Our target is an archaeal protein of the PqqD family. The site we are looking at includes a helix carrying F56, E57, L60, A61, L63 and F64, a loop running through R65, A66 and P67, and a strand from V70 to P73. The loop residues K51, Q52 and F53 also contribute, as do G119, A122 and L123 on another helix.

Here is the target sequence: MTVEIEVPVDHPLNSYRPVRTPVWWGWRGEVGKRCSSPSHTGRPVVLRIEKQFSRFERALARLFRAPKEVRRPLDQMNSLIWELADGQHDFADIVQHLNDAFEEEATPVVERSTAAVRGFVALGVMKLVPEGGAVTWTTEPGQVPQEQSLEPKDPDMDHWS

And here is the starting design, a minibinder of 90 residues: SKELDKAYKKSLKKADEVIDLLGDNFEDPKKFIRDSKKYLKEKYKAIKNAKDKFSKKEREELIKLLIKGFKIMIKKMVGAEVPEVIEILN

Structure prediction before any mutation:
């Protein structure tokens, strides 16, 4: 049985749309629990975050064989949050969809959703758009940011077409 | 040399603390740190034993740079995402 979840009026993310920014991402794994939003595939998401190295850091990266990218596999709940962060869902919508799909597993759902969104913002892959604000960037997978040098295909992941 | 050996052992211990701090979502950074520890151990031993190629002063400078580079790379891979990593490695 699924109940309506109320986000407190004074919650820091209330009235915001968490919106993913352009980054390479795709799916790895099978469909799991799904919410009713068409934005949600139910598949685990993997982010590919390109690391930017200074001139000195490039030399160190060669010595330690540091990768140019970090792959961030998301669990099923964080994958839901990521996929719904398409500019069409505010924070309260995302919380409700997470609860509808995962029920008891998502408890405490507001705190879990808050931590995930803050984590994505801290990584630089998500922005908070205020009510009425415009999203001036693409949220679709498969858009290659002009400044990224990562290969668009990864044999370990399903990619957009 | 005793001071450098202490710094080396401390750096390995701090790297273990960082690994323990990281959660399940940090698969790639954990692997990088473990691989970097193996590299540090290998090169530390190789540099210490390279008396036929480098003077004592040269070997000590190489070890200092190696330890410093190790910490810098860990901070780069996870420091922005987990600020506590910076504190551990300082």
């Amino acid at each position: 049985m699924t109940v309506e979840i109320e986000v407190p009026v004074d919650h820091p993310l209330n009235s915001y749309r968490p919106v993913r920014t352009p980054v390479w991402w795709g799916w790895r794994g099978e469909v799991g629990k799904r919410c009713s939003s068409p934005s949600h595939t139910g598949r685990p998401v993997v982010l590919r975050i390109e690391k930017q190295f200074s001139r000195f850091e490039r030399a160190l990266a060669r010595l330690f064989r540091a990768p140019k990218e970090v792959r961030r596999p998301l669990d099923q709940m964080n994958s839901l949050i990521w996929e719904l962060a398409d500019g069409q869902h505010d924070f309260a919508d995302i919380v409700q969809h997470l609860n509808d799909a995962f029920e008891e597993e998502a408890t405490p759902v507001v705190e879990r959703s808050t931590a995930a969104v803050r984590g994505f913002v801290a990584l630089g892959v998500m922005k908070l758009v205020p009510e009425g604000g415009a999203v001036t960037w693409t949220t679709e997978p498969g858009q290659v940011p002009q400044e990224q040098s990562l290969e668009p295909k990864d044999p370990d992941m399903d990619h957009w077409s | 040399s005793k001071e450098l050996d202490k710094a080396y052992k401390k750096s390995l211990k701090k790297a273990d603390e960082v690994i323990d701090l990281l959660g399940d979502n940090f698969e790639d950074p954990k692997k990088f740190i473990r691989d970097s520890k193996k590299y540090l151990k290998e090169k530390y031993k190789a540099i210490k034993n390279a008396k036929d190629k480098f003077s004592k002063k040269e070997r000590e400078e190489l070890i200092k740079l190696l330890i410093k580079g190790f910490k810098i790379m860990i901070k780069k891979m996870v420091g922005a995402e987990v600020p506590e990593v910076i504190e551990i490695l300082n």

Every structure and outcome you will meet is a computed prediction, and none has been checked at the bench.

The starting binder meets the target with its second and third helices and with loop residues near them. We edit the binder and compare each variant with the best design so far, which we will call the incumbent.

Trial 1 is M77->Y, in the third helix, and it is predicted to be severely damaging. The binder's methionine lies against the target's K51 and P67, and its backbone hydrogen-bonds to K51. With tyrosine, no reliable binding arrangement emerges, so we have no new contacts to inspect. A reasonable inference is that this space suits a slender, flexible chain and cannot take a rigid ring with a polar tip. We keep the starting design.

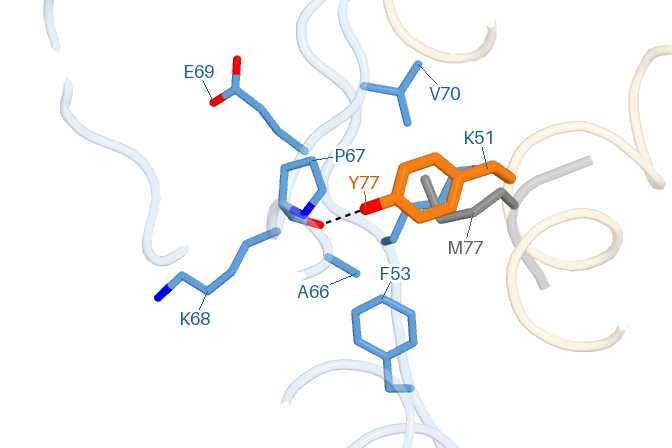
The binder's M77->Y near the target's K51, F53, A66 and P67, with the old side chain in gray, the new one in orange and target residues in blue. Each close-up shows one of several predicted models, with close polar atoms joined by dashes; the text follows the consensus of the predictions, so the two can differ.

Trial 2 makes the edit Y39->M in the second helix, and the variant outperforms the starting design in silico. Tyrosine rests on the target's L63 and F64, while methionine keeps only F64. So a smaller footprint can be the better one. Perhaps the flexible, nonpolar chain settles against the phenylalanine ring more comfortably, though the contacts alone do not explain the gain. The M39 design becomes the incumbent.

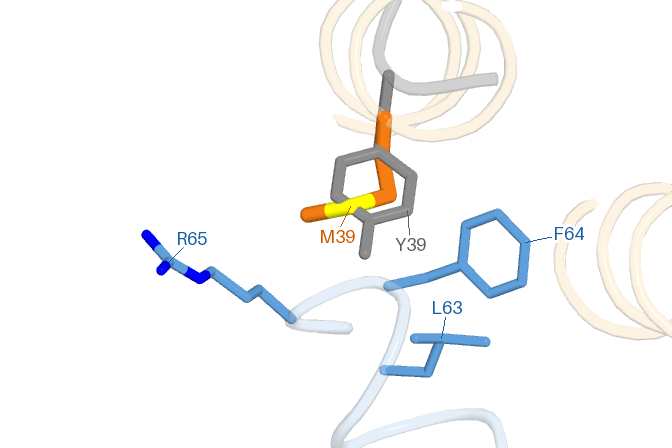
The binder's Y39->M beside the target's L63, F64 and R65.

In trial 3 we have F32->M, also in the second helix, which scores far below the incumbent. Phenylalanine reaches the target's F64, A66 and P67. Methionine holds on to A66 and P67 but lets go of F64, which the binder's S36 now contacts. The changes spread, too: the binder's N25 loses its hold on the target's R72 and P73, and its D28 comes away from V70. The broad ring probably helps seat this whole end of the helix, so F32 stays.

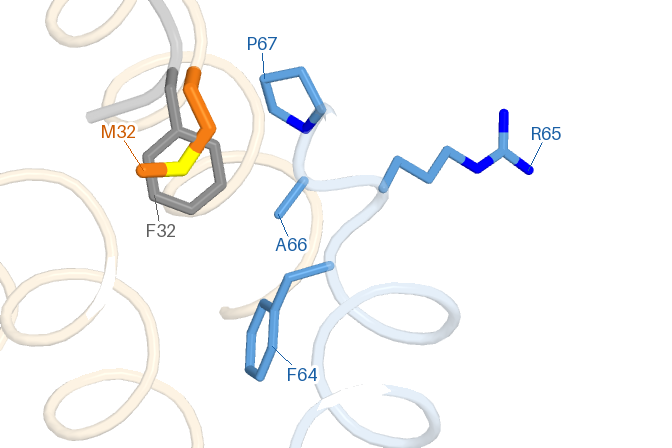
The binder's F32->M with the target's F64, R65, A66 and P67.

Trial 4, S36->A, one turn along the same helix, is predicted to be advantageous. Serine and alanine both only graze the target's F64, so the contacts offer no explanation. Alanine does favor helices more than serine, and it removes a hydroxyl from beside a hydrophobic ring; either could help. We carry A36 forward along with M39.

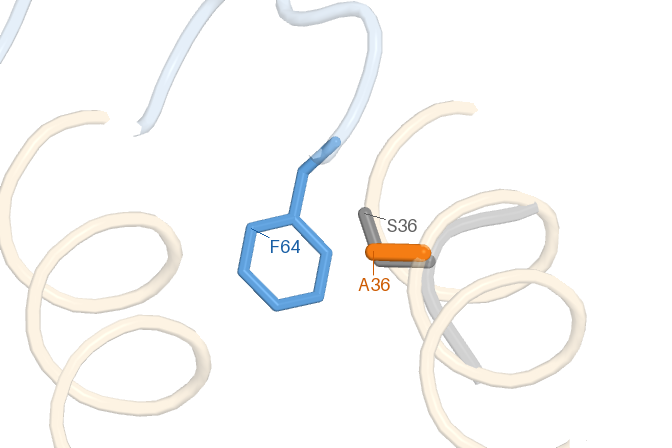
The binder's S36->A next to the target's F64.

With E81->D, in the loop after the third helix, trial 5 underperforms in silico. The glutamate began with a salt bridge to the target's K51, but in the incumbent it pairs with R72 and lies against both R72 and L123. Aspartate keeps that salt bridge and the L123 contact, but no longer nestles against the arginine. The charge is the same and the chain is one carbon shorter, which suggests that reach matters as well as charge. We keep E81.

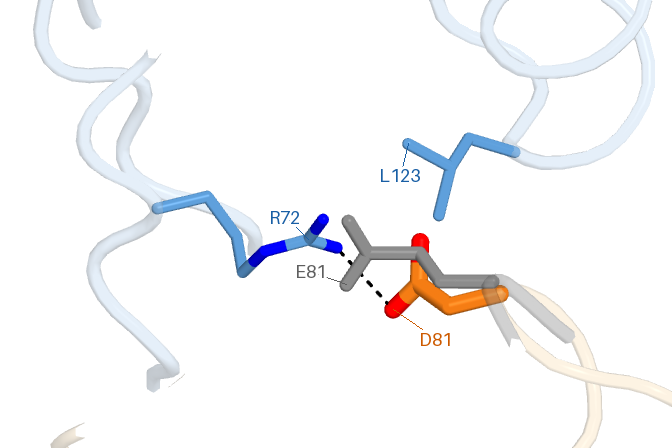
The binder's E81->D with the target's R72 and L123.

Trial 6 tries N25->H in the loop before the second helix, and this scores below the incumbent. The asparagine hydrogen-bonds through its backbone to the target's R72 and rests on P73. Histidine merely brushes those residues and the hydrogen bond is gone, while the binder's E81 also stops lying against R72. Notice that a side-chain edit has cost a backbone interaction, possibly because the ring shifts the loop. The incumbent is unchanged.

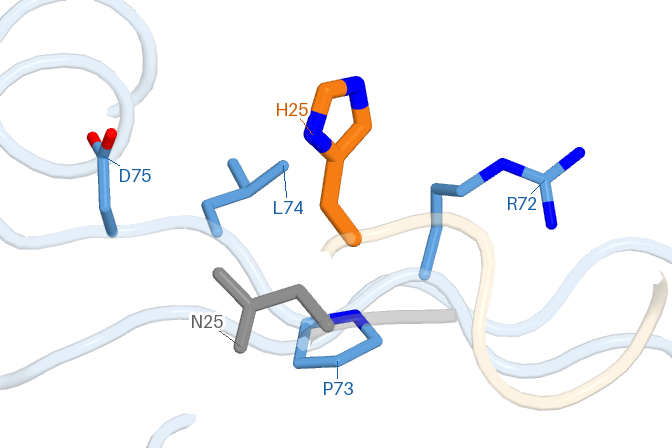
The binder's N25->H near the target's R72, P73, L74 and D75.

Trial 7 combines three loop edits, N25->G, F26->Y and A80->P, and together they are predicted to be advantageous. Glycine gives up the target's P73 but preserves the backbone hydrogen bond to R72. Tyrosine lies against R72 as phenylalanine did, and adds a hydrogen bond to it. Proline only skims the target's A122, where alanine skimmed A122 and L123. Elsewhere, the binder's P29 picks up V70, its M77 picks up A66, and its E81 now rests on G119 instead of R72, though the salt bridge survives.

Each edit has a plausible case. Glycine allows unusual backbone angles, tyrosine offers arginine both a flat face and an oxygen, and proline may stiffen its loop. But they arrive together, so we cannot credit any one of them. All three enter the incumbent.

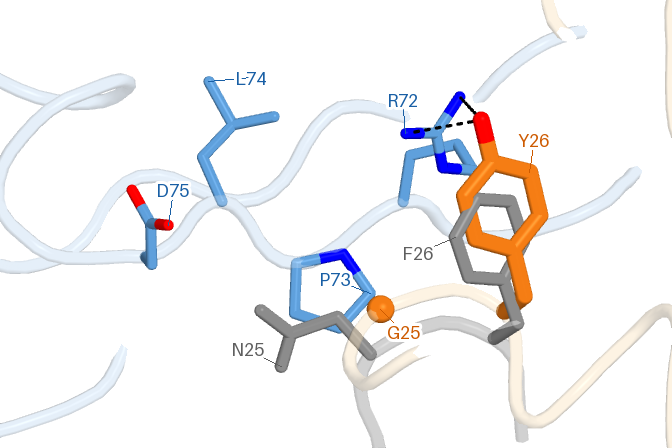
The binder's N25->G and F26->Y near the target's R72, P73, L74 and D75.

Trial 8 brings F32->Y in the second helix, with L65->A and M73->L in the third, and the combination underperforms in silico. At position 32, the ring trades the target's F64 for P67 while staying on A66. Alanine at 65 loses leucine's faint touch on the target's F56. Leucine at 73 keeps the target's L60 and A61, but exchanges E57 for F64. The binder also loses the salt bridge from its D28 to R71, and the contact from its M77 to A66. A shorter, branched residue at 73 might alter how the helix sits, but this trial cannot separate the causes. None of the edits is kept.

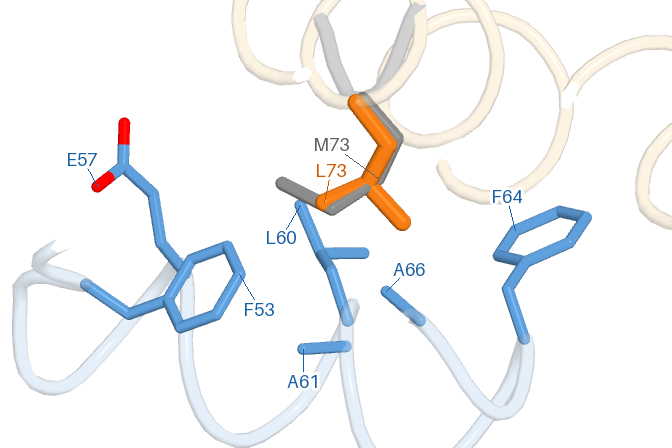
The binder's M73->L among the target's F53, E57, L60, A61, F64 and A66.

For trial 9 the edits are P29->I, F32->W and E81->K, and the predicted damage is large. Isoleucine, early in the second helix, sits on the target's V70 just as proline does. Tryptophan contacts A66 and P67 and hydrogen-bonds to the backbone of F64, but gives up the nonpolar contact with that residue. Lysine makes no lasting contact at all, so the salt bridge to R72 disappears. The binder's Y26 loses its hydrogen bond to R72, its D28 loses the bridge to R71, and its M73 moves from E57 to F53. A positive charge beside an arginine is an obvious suspect, although the other edits may share the blame. The incumbent stands.

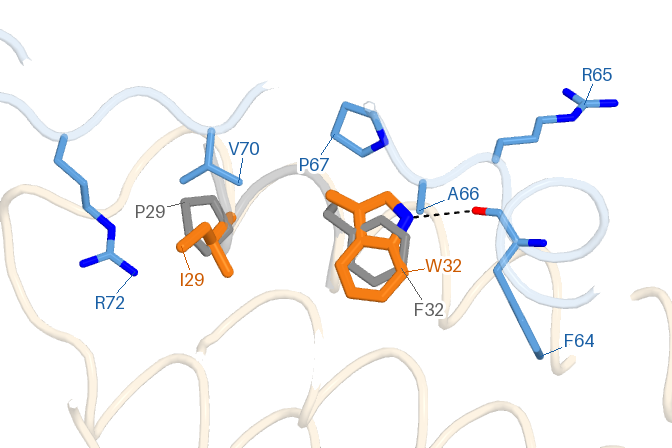
The binder's F32->W and P29->I with the target's F64, A66, P67, V70 and R72.

Trial 10 is S11->A, in the first helix, and it is predicted to be tolerated, with essentially no change. Neither residue engages the target. The same substitution helped at position 36, so its value appears to depend on the surroundings. With nothing gained, we keep S11.

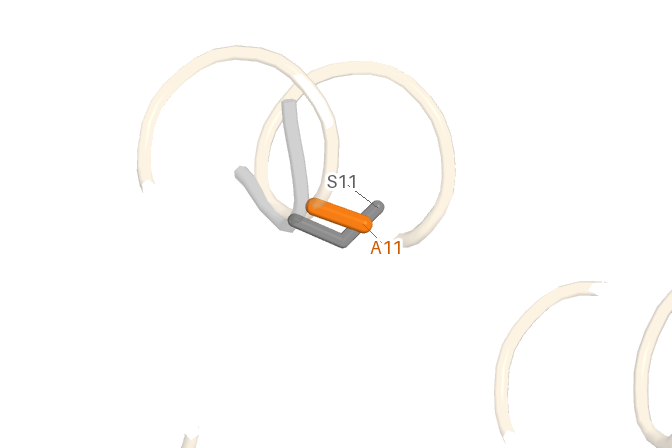
The binder's S11->A, with no target residue close enough to be drawn.

L65->V, in trial 11, scores level with the incumbent. Leucine in this part of the third helix only grazes the target's F56, and the shorter valine makes no persistent contact. That light touch seems dispensable, and the edit is not adopted.

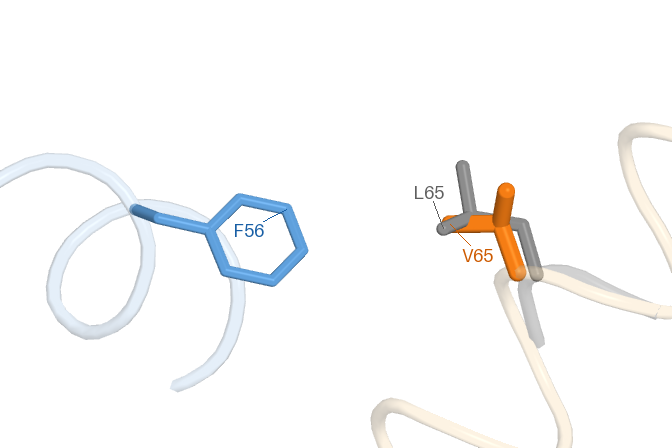
The binder's L65->V near the target's F56.

Trial 12 puts L65->F at the same spot, and it too performs about the same in silico. Phenylalanine turns the glancing contact into real packing against the target's F56 and L60. That is sensible hydrophobic chemistry, yet it brings no clear benefit. Since smaller and larger residues fare alike, this position probably contributes little, and L65 remains.

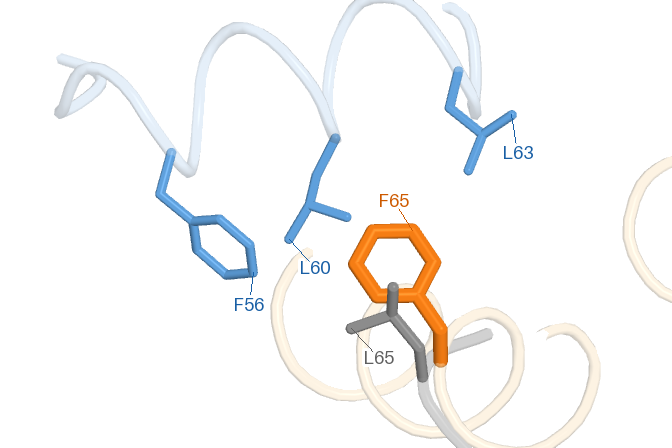
The binder's L65->F with the target's F56, L60 and L63.

Trial 13 groups D28->V, F32->E and E81->L, and it scores far below the incumbent. Before the edits, the binder's D28 lies against the target's V70 and R71, with a salt bridge to R71 and a hydrogen bond to its backbone. The binder's F32 covers F64 and A66, and its E81 pairs with R72. Afterward, the complex has no dependable predicted arrangement. We have removed the acidic partners of both arginines and put a charge on a hydrophobic patch. Any of these could hurt, and all three edits are dropped.

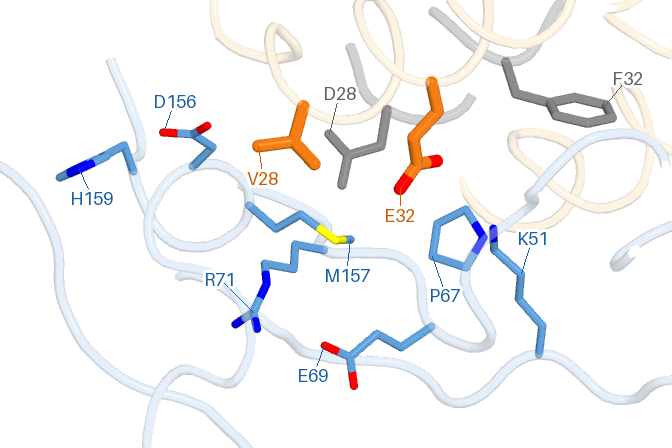
The binder's F32->E and D28->V near the target's K51, P67, E69 and R71.

Trial 14 tests E81->F alone, which is predicted to be strongly damaging. Glutamate bridges to the target's R72 and touches G119. Phenylalanine lies against R72 and L123, but cannot form a salt bridge, and the binder's G25 also loses its backbone hydrogen bond to R72. Nonpolar contact is apparently a poor replacement for these polar links. Set beside the aspartate result, this suggests a need for both negative charge and sufficient length. E81 stays.

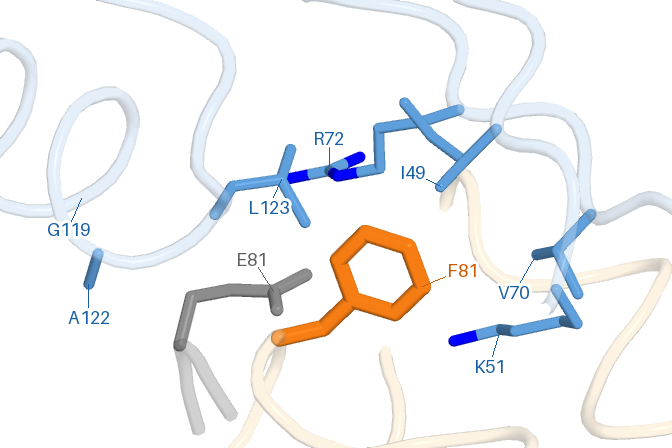
The binder's E81->F among the target's K51, V70, R72, G119, A122 and L123.

In trial 15, F32->Y on its own is predicted to be tolerated, coming out about even with the incumbent. Tyrosine keeps phenylalanine's contacts with the target's F64 and A66, adds P67, and hydrogen-bonds to the backbone of F64. Meanwhile the binder's M73 gains F53 and its M77 loses A66. The ring seems to be what counts, with no net return from the hydroxyl. This also suggests that the setback in trial 8 involved the edits at 65 or 73, alone or in combination with tyrosine. We retain F32.

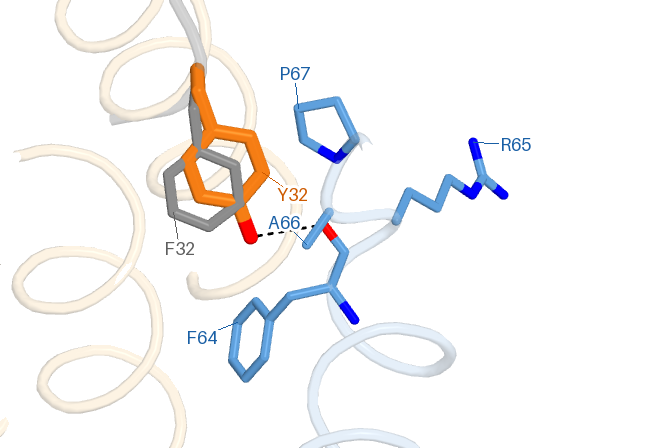
The binder's F32->Y with the target's F64, R65, A66 and P67.

That leaves the design from trial 7 as the overall best. It carries N25->G, F26->Y, S36->A, Y39->M and A80->P, it scores far above the starting design, and its interface is predicted with confidence.

Here is its sequence: SKELDKAYKKSLKKADEVIDLLGDGYEDPKKFIRDAKKMLKEKYKAIKNAKDKFSKKEREELIKLLIKGFKIMIKKMVGPEVPEVIEILN

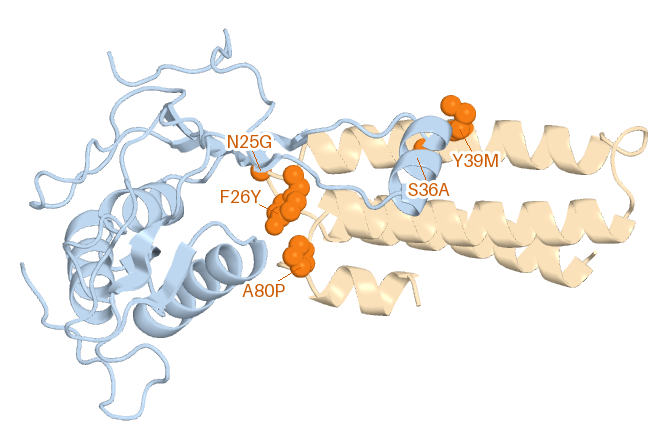
The whole final complex, with the target in pale blue, the binder in pale orange and the side chains that differ from the start as orange spheres.

So what does this target want from a binder? The predictions favor nonpolar cover for its F64 and the adjoining loop: a phenylalanine or tyrosine ring at binder position 32, alanine over serine at 36, methionine over tyrosine at 39, and methionine at 77. The binder's I72, M73 and F70 cover the target's L60, A61 and F64, and its K76 pairs with E57, although none of those four was edited alone.

Along the target's strand, the predictions favor polar partners for the arginines. R72 is met by a full-length glutamate at binder position 81, a backbone hydrogen bond from position 25 and, in the best design, a tyrosine at 26. R71 is met by aspartate at 28, which was also never edited alone.

The things to avoid are tyrosine at 77, loss of the ring at 32, histidine at 25, and shortening the acid at 81 or swapping it for a hydrophobic ring. The substitutions tried singly at 11 and 65 make little predicted difference, so the attention belongs on the target's F64 patch and its R72.